The target is an HTH LytTR-type domain-containing protein from Bacteroidota.

Target sequence: MLSINDPNFKNQADLMNIFYLHKESHQTWIVFFDNENNSQQCVSIPDSLNDWERQLPEFWRINESYLINPAIIYRFYPAEMPHFPLPLVELISGRVLAVSRKKTKAILQKWNRVQKSLIS

Starting nanobody binder, numbered sequentially along its chain: QVQLQESGGGLVQPGGSLRLSCAASGFPSFLYTMSWVRQAPGEGREWVSSIRGARGDTYYADSVKGRFTIARDNVKNTLYLLMDSLKSDDTAVYYCARGRLLGSEFDSWGQGTQVTVSS

Co-folded model of the target and the binder:
Amino acid sequence: MLSINDPNFKNQADLMNIFYLHKESHQTWIVFFDNENNSQQCVSIPDSLNDWERQLPEFWRINESYLINPAIIYRFYPAEMPHFPLPLVELISGRVLAVSRKKTKAILQKWNRVQKSLIS
Amino acid sequence: QVQLQESGGGLVQPGGSLRLSCAASGFPSFLYTMSWVRQAPGEGREWVSSIRGARGDTYYADSVKGRFTIARDNVKNTLYLLMDSLKSDDTAVYYCARGRLLGSEFDSWGQGTQVTVSS
């Protein structure tokens, strides 16, 4: 059973190989790149999204069900009334996820930091 | 084990072209910010170019903008720097570096490849 201290995640940099974590059917799932098999893996885990969120401060908790690595975000859509009352995140897979009302302020702050990255 | 190996350096005349490669292993490069950094003799390291995240947004220092192109092949897990219109000021050791997506620091470096531009 994979956990935060699993030997597959031997240091903090290895944790950045995670694509995202999500909650489904009362289980927490982790989707990550397995360097040994050069492939994507998906496994259930015993720890909650809240536990993982604390260990992955660079990841975005966009709603109660998703903790995502911002590296896989293809496009970010700010809320735009009346058609998009919540911000949307489009992943490189083409999947579109909504940012919950409770998470909107925090995610907008994280997005602003992305815009400032590599500005000299 | 994270490894970065540069290649493709050499001696080239002013106005010439060169392609550098950086083979990455032990991590999927598209989840990181991958960069080229150069160091001329007796000088500090100078950032040259970066490609960030799976979308692959590219960034260039003003000194190389329009002459250099950074690229990435996700299948080969390899980073490239295509250098055109080379000048003597481009003479340096070129390093491939890995950084966190949103960080300003690099956590892994290659050994470097020498580029020399002289007549």

All structures and outcomes here are computed predictions, untested by experiment.

## Trial 1: Leu31Tyr/Arg55Met

Once Leu31Tyr/Arg55Met is introduced, the binder is predicted to bind far more loosely. In the starting design, Leu31 in CDR1 nestles against target Asn17, Phe19 and Ala71, while Arg55 in CDR2 lies against target Tyr74 and hydrogen-bonds to its backbone. The variant cannot be placed reliably on the target, and neither swap can be blamed alone.

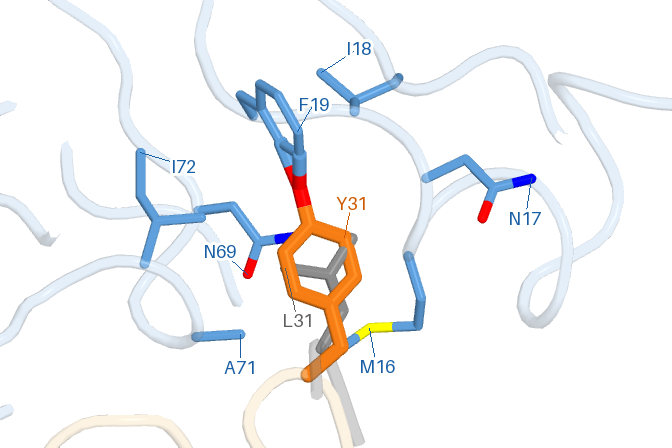
Leu31Tyr is shown with the old side chain gray, the new one orange, and target residues including Asn17, Phe19 and Ala71 blue. Here and below, any dashes link polar atoms that lie close in one sampled model; the discussion ignores those that don't recur across predictions.

## Trial 2: Pro28Asp

Bearing Pro28Asp, the binder is expected to bind much less strongly. Pro28 in CDR1 rests on target Asn17 and Phe33, and no dependable complex emerges with aspartate. A charged group is probably a poor partner for that aromatic ring, and the loop may also miss proline's rigidity.

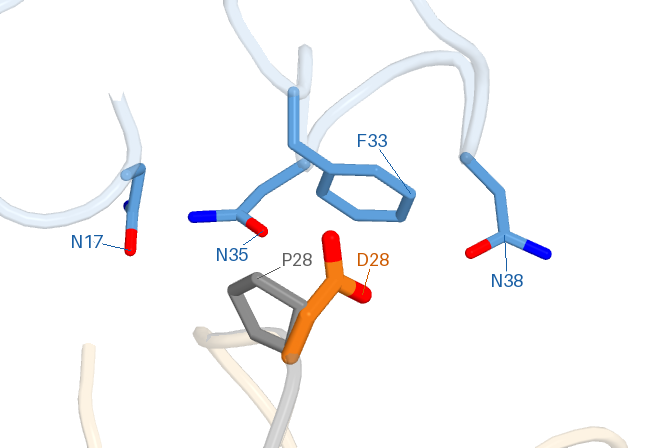
Pro28Asp is overlaid on the earlier pose beside target Asn17 and Phe33.

## Trial 3: Leu31Asp/Gly53Thr

Applied to this binder, Leu31Asp/Gly53Thr is predicted to be highly detrimental, leaving its placement uncertain. Aspartate would bring a charge to where leucine covers target Phe19 and Ala71. Binder Gly53 only grazes target Ala71, but threonine could crowd or strain CDR2. Either swap might explain the loss.

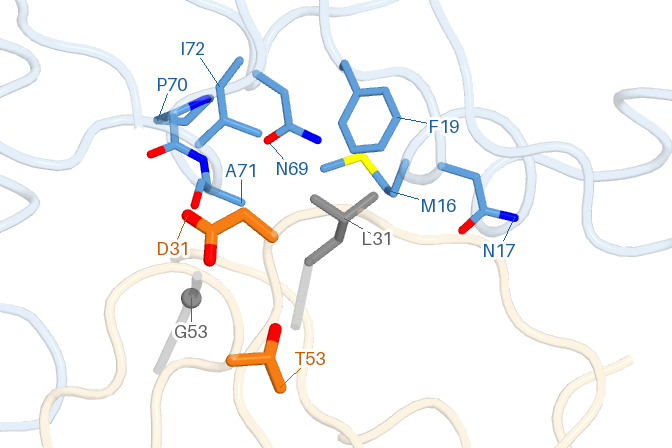
Leu31Asp/Gly53Thr is overlaid on the earlier pose near target Asn17, Phe19 and Ala71.

## Trial 4: Arg52Leu/Arg100His

With Arg52Leu/Arg100His, predicted affinity falls steeply. Binder Arg52 donates a hydrogen bond to target Ser117, and Arg100 in CDR3 forms a salt bridge with target Glu58. The variant's contacts are uncertain, but leucine has no side-chain donor, and the shorter, mostly neutral histidine is unlikely to sustain the bridge.

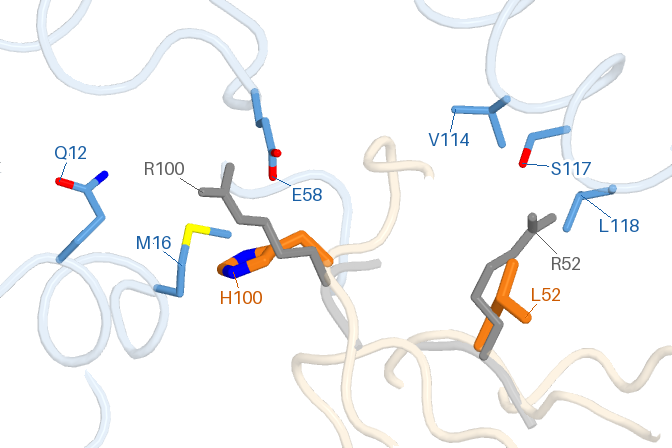
Arg52Leu/Arg100His appears with target residues including Glu58 and Ser117.

## Trial 5: Arg55Trp/Leu101Tyr

Once Arg55Trp/Leu101Tyr is introduced, the binder is predicted to bind more tightly. Where Arg55 engages only target Tyr74, tryptophan spreads across Tyr74, Arg75 and Phe76, and its backbone hydrogen-bonds to that of target Ile73. Binder Tyr101 covers target Pro70 and Ala71, as leucine does.

Elsewhere, binder Phe30 and Ala54 gain contacts with target Ile92 and Ile72, respectively. Binder Gly26 loses its hydrogen bond to target Asn35, and binder Pro28 leaves target Asn17. The broad aromatic surface at position 55 plausibly helps, though the two swaps cannot be separated. Both are carried forward in the best design so far.

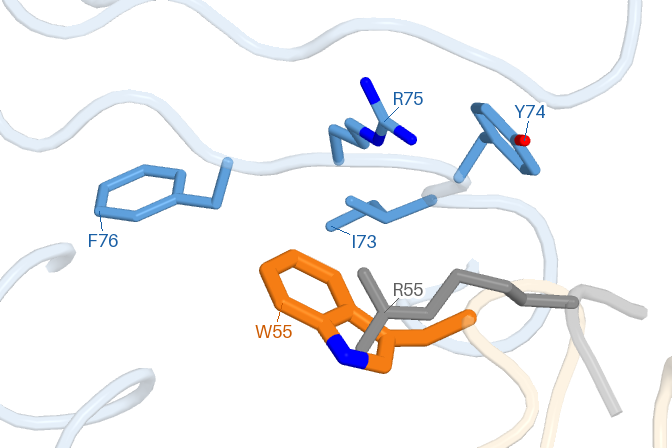
Arg55Trp appears with target Ile73, Tyr74, Arg75 and Phe76.

## Trial 6: Pro28Tyr

Bearing Pro28Tyr, the binder is modelled as binding far less strongly than the best design so far. Proline touches target Phe33, whereas tyrosine yields no trustworthy arrangement. Since a small acid and a large aromatic both fare badly, proline's compact shape or backbone constraint probably matters.

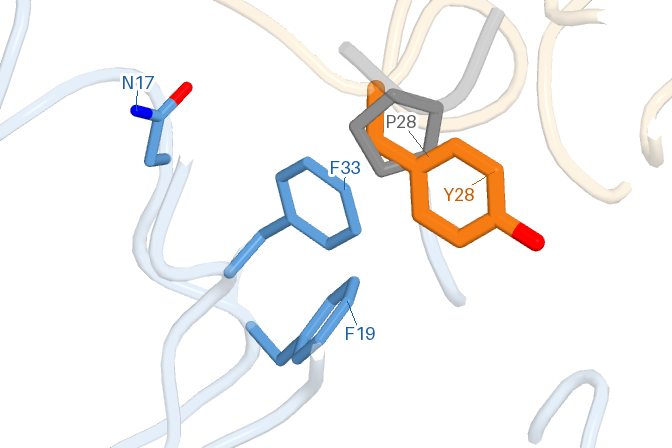
Pro28Tyr is shown beside target Asn17, Phe19 and Phe33.

## Trial 7: Phe30Arg

Applied to the best design so far, Phe30Arg is predicted to harm binding severely. Binder Phe30 sits against target Phe19 and Ile92, and with arginine the binding geometry is unresolved. These nonpolar partners likely offer too little compensation for stripping water from a charged group.

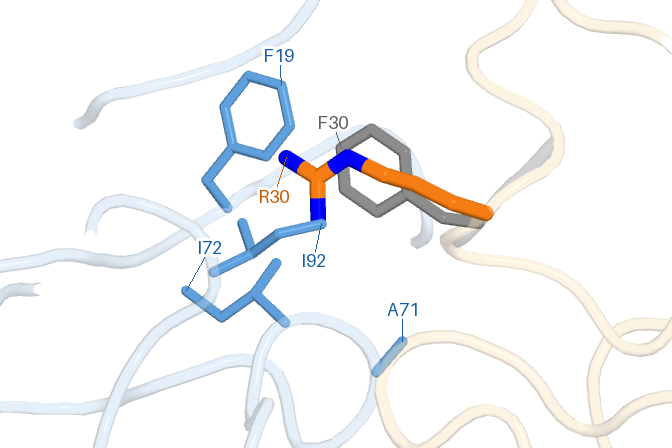
Phe30Arg is overlaid on the earlier pose near target Phe19 and Ile92.

## Trial 8: Ala54Ile

With Ala54Ile, computed affinity drops sharply. Binder Ala54 tucks against target Ile72 and Ile92 while making a main-chain hydrogen bond with target Ala71. Isoleucine gives no reliable complex, perhaps because its branched side chain, although suitably nonpolar, holds the two backbones apart.

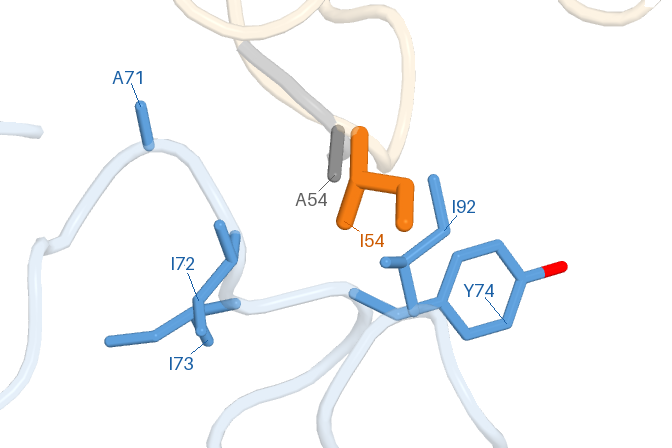
Ala54Ile is overlaid on the earlier pose beside target Ala71, Ile72 and Ile92.

## Trial 9: Leu31Phe/Ala54Val

Once Leu31Phe/Ala54Val is introduced, the binder is expected to bind much more loosely. Both swaps enlarge side chains already in contact, Leu31 with target Asn17, Phe19 and Ala71, and Ala54 with target Ile72 and Ile92. Crowding at either site is plausible, but the variant's placement is too uncertain to confirm it.

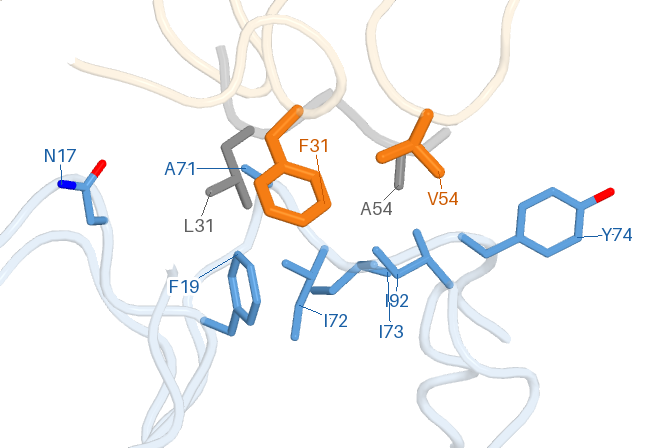
Leu31Phe/Ala54Val appears with target residues including Phe19, Ala71 and Ile92.

## Trial 10: Tyr59Val

Bearing Tyr59Val, the binder is predicted to bind more strongly. Tyr59 in CDR2 leans on target Leu118, while the smaller valine makes no lasting contact with the target, so the contacts do not explain the gain. Val59 joins Trp55 and Tyr101 in the best design so far.

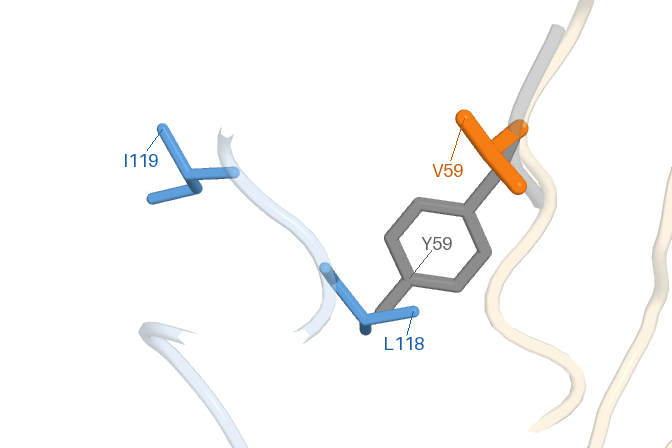
Tyr59Val is shown near target Leu118 and Ile119.

## Trial 11: Arg100Asn

Applied to this updated binder, Arg100Asn is predicted to be strongly detrimental. Arg100 now lies along target Met16 as well as pairing with Glu58, and asparagine holds neither. Other contacts shift too, with binder Trp55 leaving target Trp111 and binder Tyr101 reaching target Val114. This single swap suggests that position 100 needs arginine's length, its charge, or both.

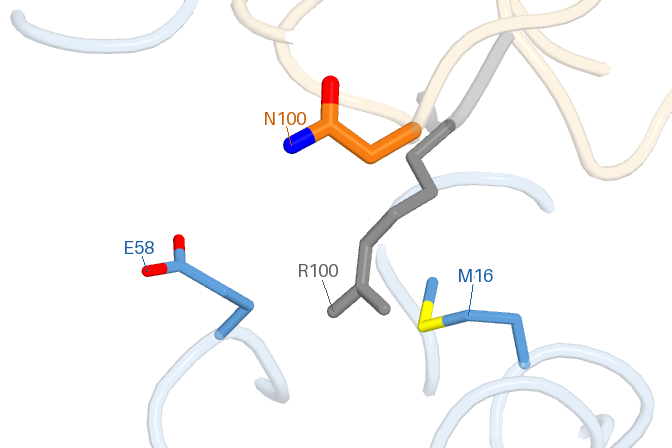
Arg100Asn appears with target Met16 and Glu58.

## Trial 12: Trp55Phe

With Trp55Phe, predicted affinity rises. In the best design so far, Trp55 rests on target Trp111 and shares a backbone hydrogen bond with target Ile73. Phenylalanine keeps both interactions, lies against target Arg75 and hydrogen-bonds to it through the binder's backbone. Binder Val59 also meets target Leu118. The smaller ring may let CDR2 settle closer, and Phe55 is carried forward.

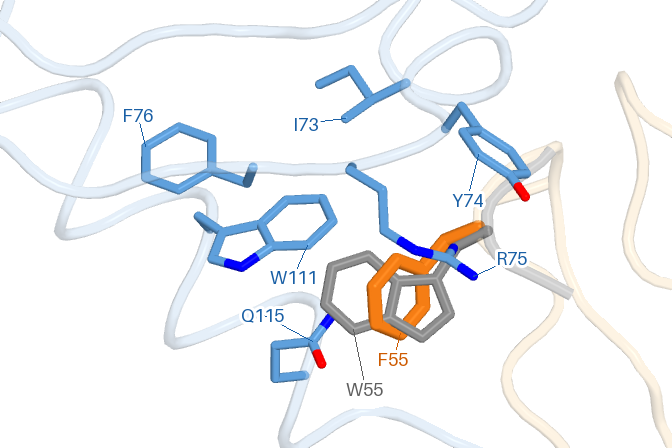
Trp55Phe is shown with target residues including Ile73, Arg75 and Trp111.

## Trial 13: Phe106Ile

Once Phe106Ile is introduced, the binder is predicted to bind about as before. Neither side chain at this CDR3 position touches the target consistently, which probably explains the tolerance. The best design so far keeps Phe106.

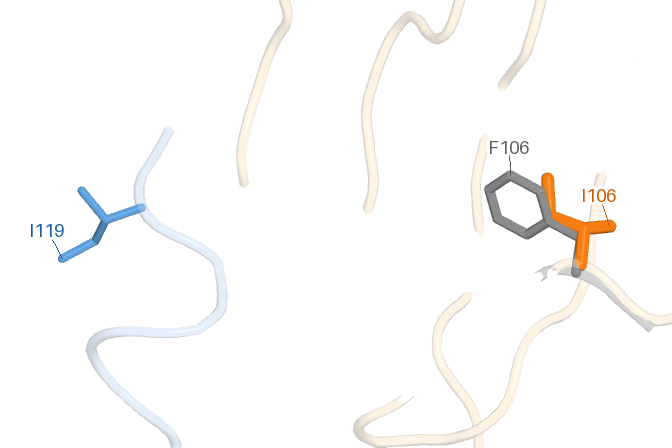
Phe106Ile is shown with target Ile119.

## Trial 14: Arg52Tyr/Arg100Glu

Bearing Arg52Tyr/Arg100Glu, the binder is expected to bind far less strongly, and no credible complex emerges. Binder Arg52 by now lies on target Val114 and Leu118, hydrogen-bonding to Ser117 and the Val114 backbone. Tyrosine may not reproduce that network, while glutamate at position 100 would face a like charge on target Glu58. Either could be responsible.

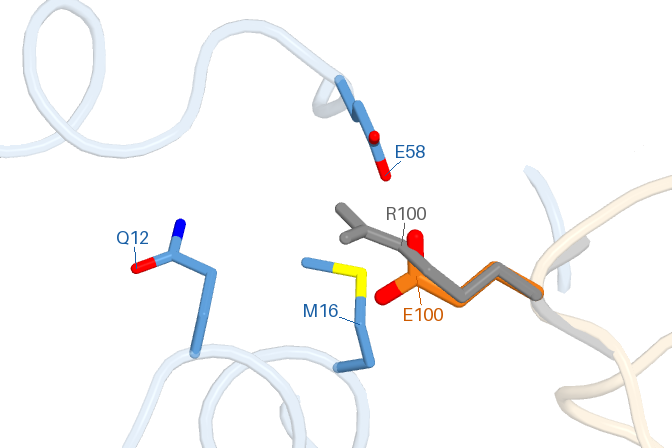
Arg100Glu is overlaid on the earlier pose near target Met16 and Glu58.

## Trial 15: Arg52Asn/Tyr101Met

Applied to the best design so far, Arg52Asn/Tyr101Met is predicted to weaken binding greatly. The new contacts cannot be assigned with confidence. Asparagine may be too short to span target Val114 and Ser117, and methionine removes the ring that covers target Pro70 and Ala71, but their separate costs are unknown.

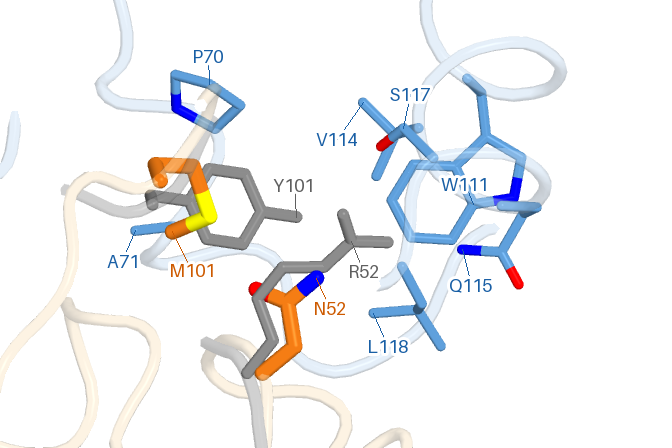
Arg52Asn/Tyr101Met is overlaid on the earlier pose near target Pro70, Ala71, Val114 and Ser117.

## Trial 16: Arg52Val/Tyr101Val

With Arg52Val/Tyr101Val, modelled affinity falls sharply and the binder's position is again uncertain. Valine cannot make the side-chain hydrogen bonds of Arg52, and at position 101 it offers less surface to target Pro70 and Ala71. Every swap of Arg52 comes paired with another, so its importance remains an inference.

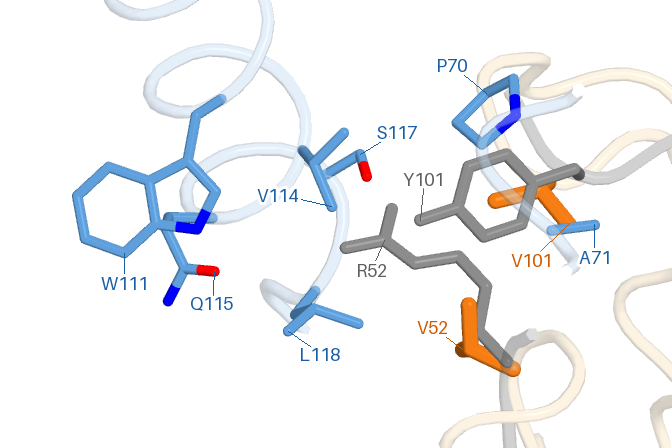
Arg52Val/Tyr101Val appears with target residues including Pro70, Ala71, Val114 and Ser117.

## What the predictions favor

The best design overall comes from trial 12. It carries Arg55Phe/Tyr59Val/Leu101Tyr and is predicted to bind far better than the starting design, with a confidently modelled interface.

Final sequence: QVQLQESGGGLVQPGGSLRLSCAASGFPSFLYTMSWVRQAPGEGREWVSSIRGAFGDTVYADSVKGRFTIARDNVKNTLYLLMDSLKSDDTAVYYCARGRYLGSEFDSWGQGTQVTVSS

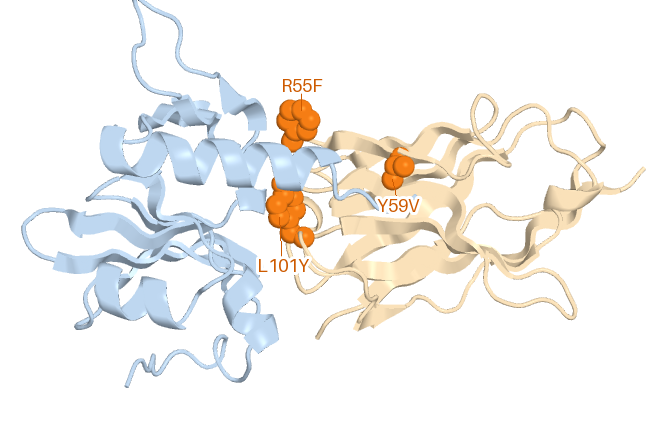
The whole final complex shows the target in pale blue and the binder in pale orange, with Phe55, Val59 and Tyr101 as orange spheres.

In CDR1, the predictions favor nonpolar Pro28, Phe30 and Leu31 gathered around target Phe19, with binder Tyr32 hydrogen-bonding to target Asn17. In CDR2, they favor a small Ala54 and an aromatic residue at position 55, phenylalanine over tryptophan, with backbone hydrogen bonds to target Ala71 and Ile73. Valine is preferred to tyrosine at binder position 59 for unclear reasons. Binder Tyr101 covers target Pro70 and Ala71, although its contribution is never isolated.

Two binder arginines appear worth keeping: Arg100 for its salt bridge to target Glu58 and, less certainly, Arg52 for its hydrogen bonds to target Val114 and Ser117. The predictions argue against putting charge into the nonpolar CDR1 contacts, adding bulk at binder positions 28, 54 and possibly 31, or giving up the reach and positive charge of those arginines.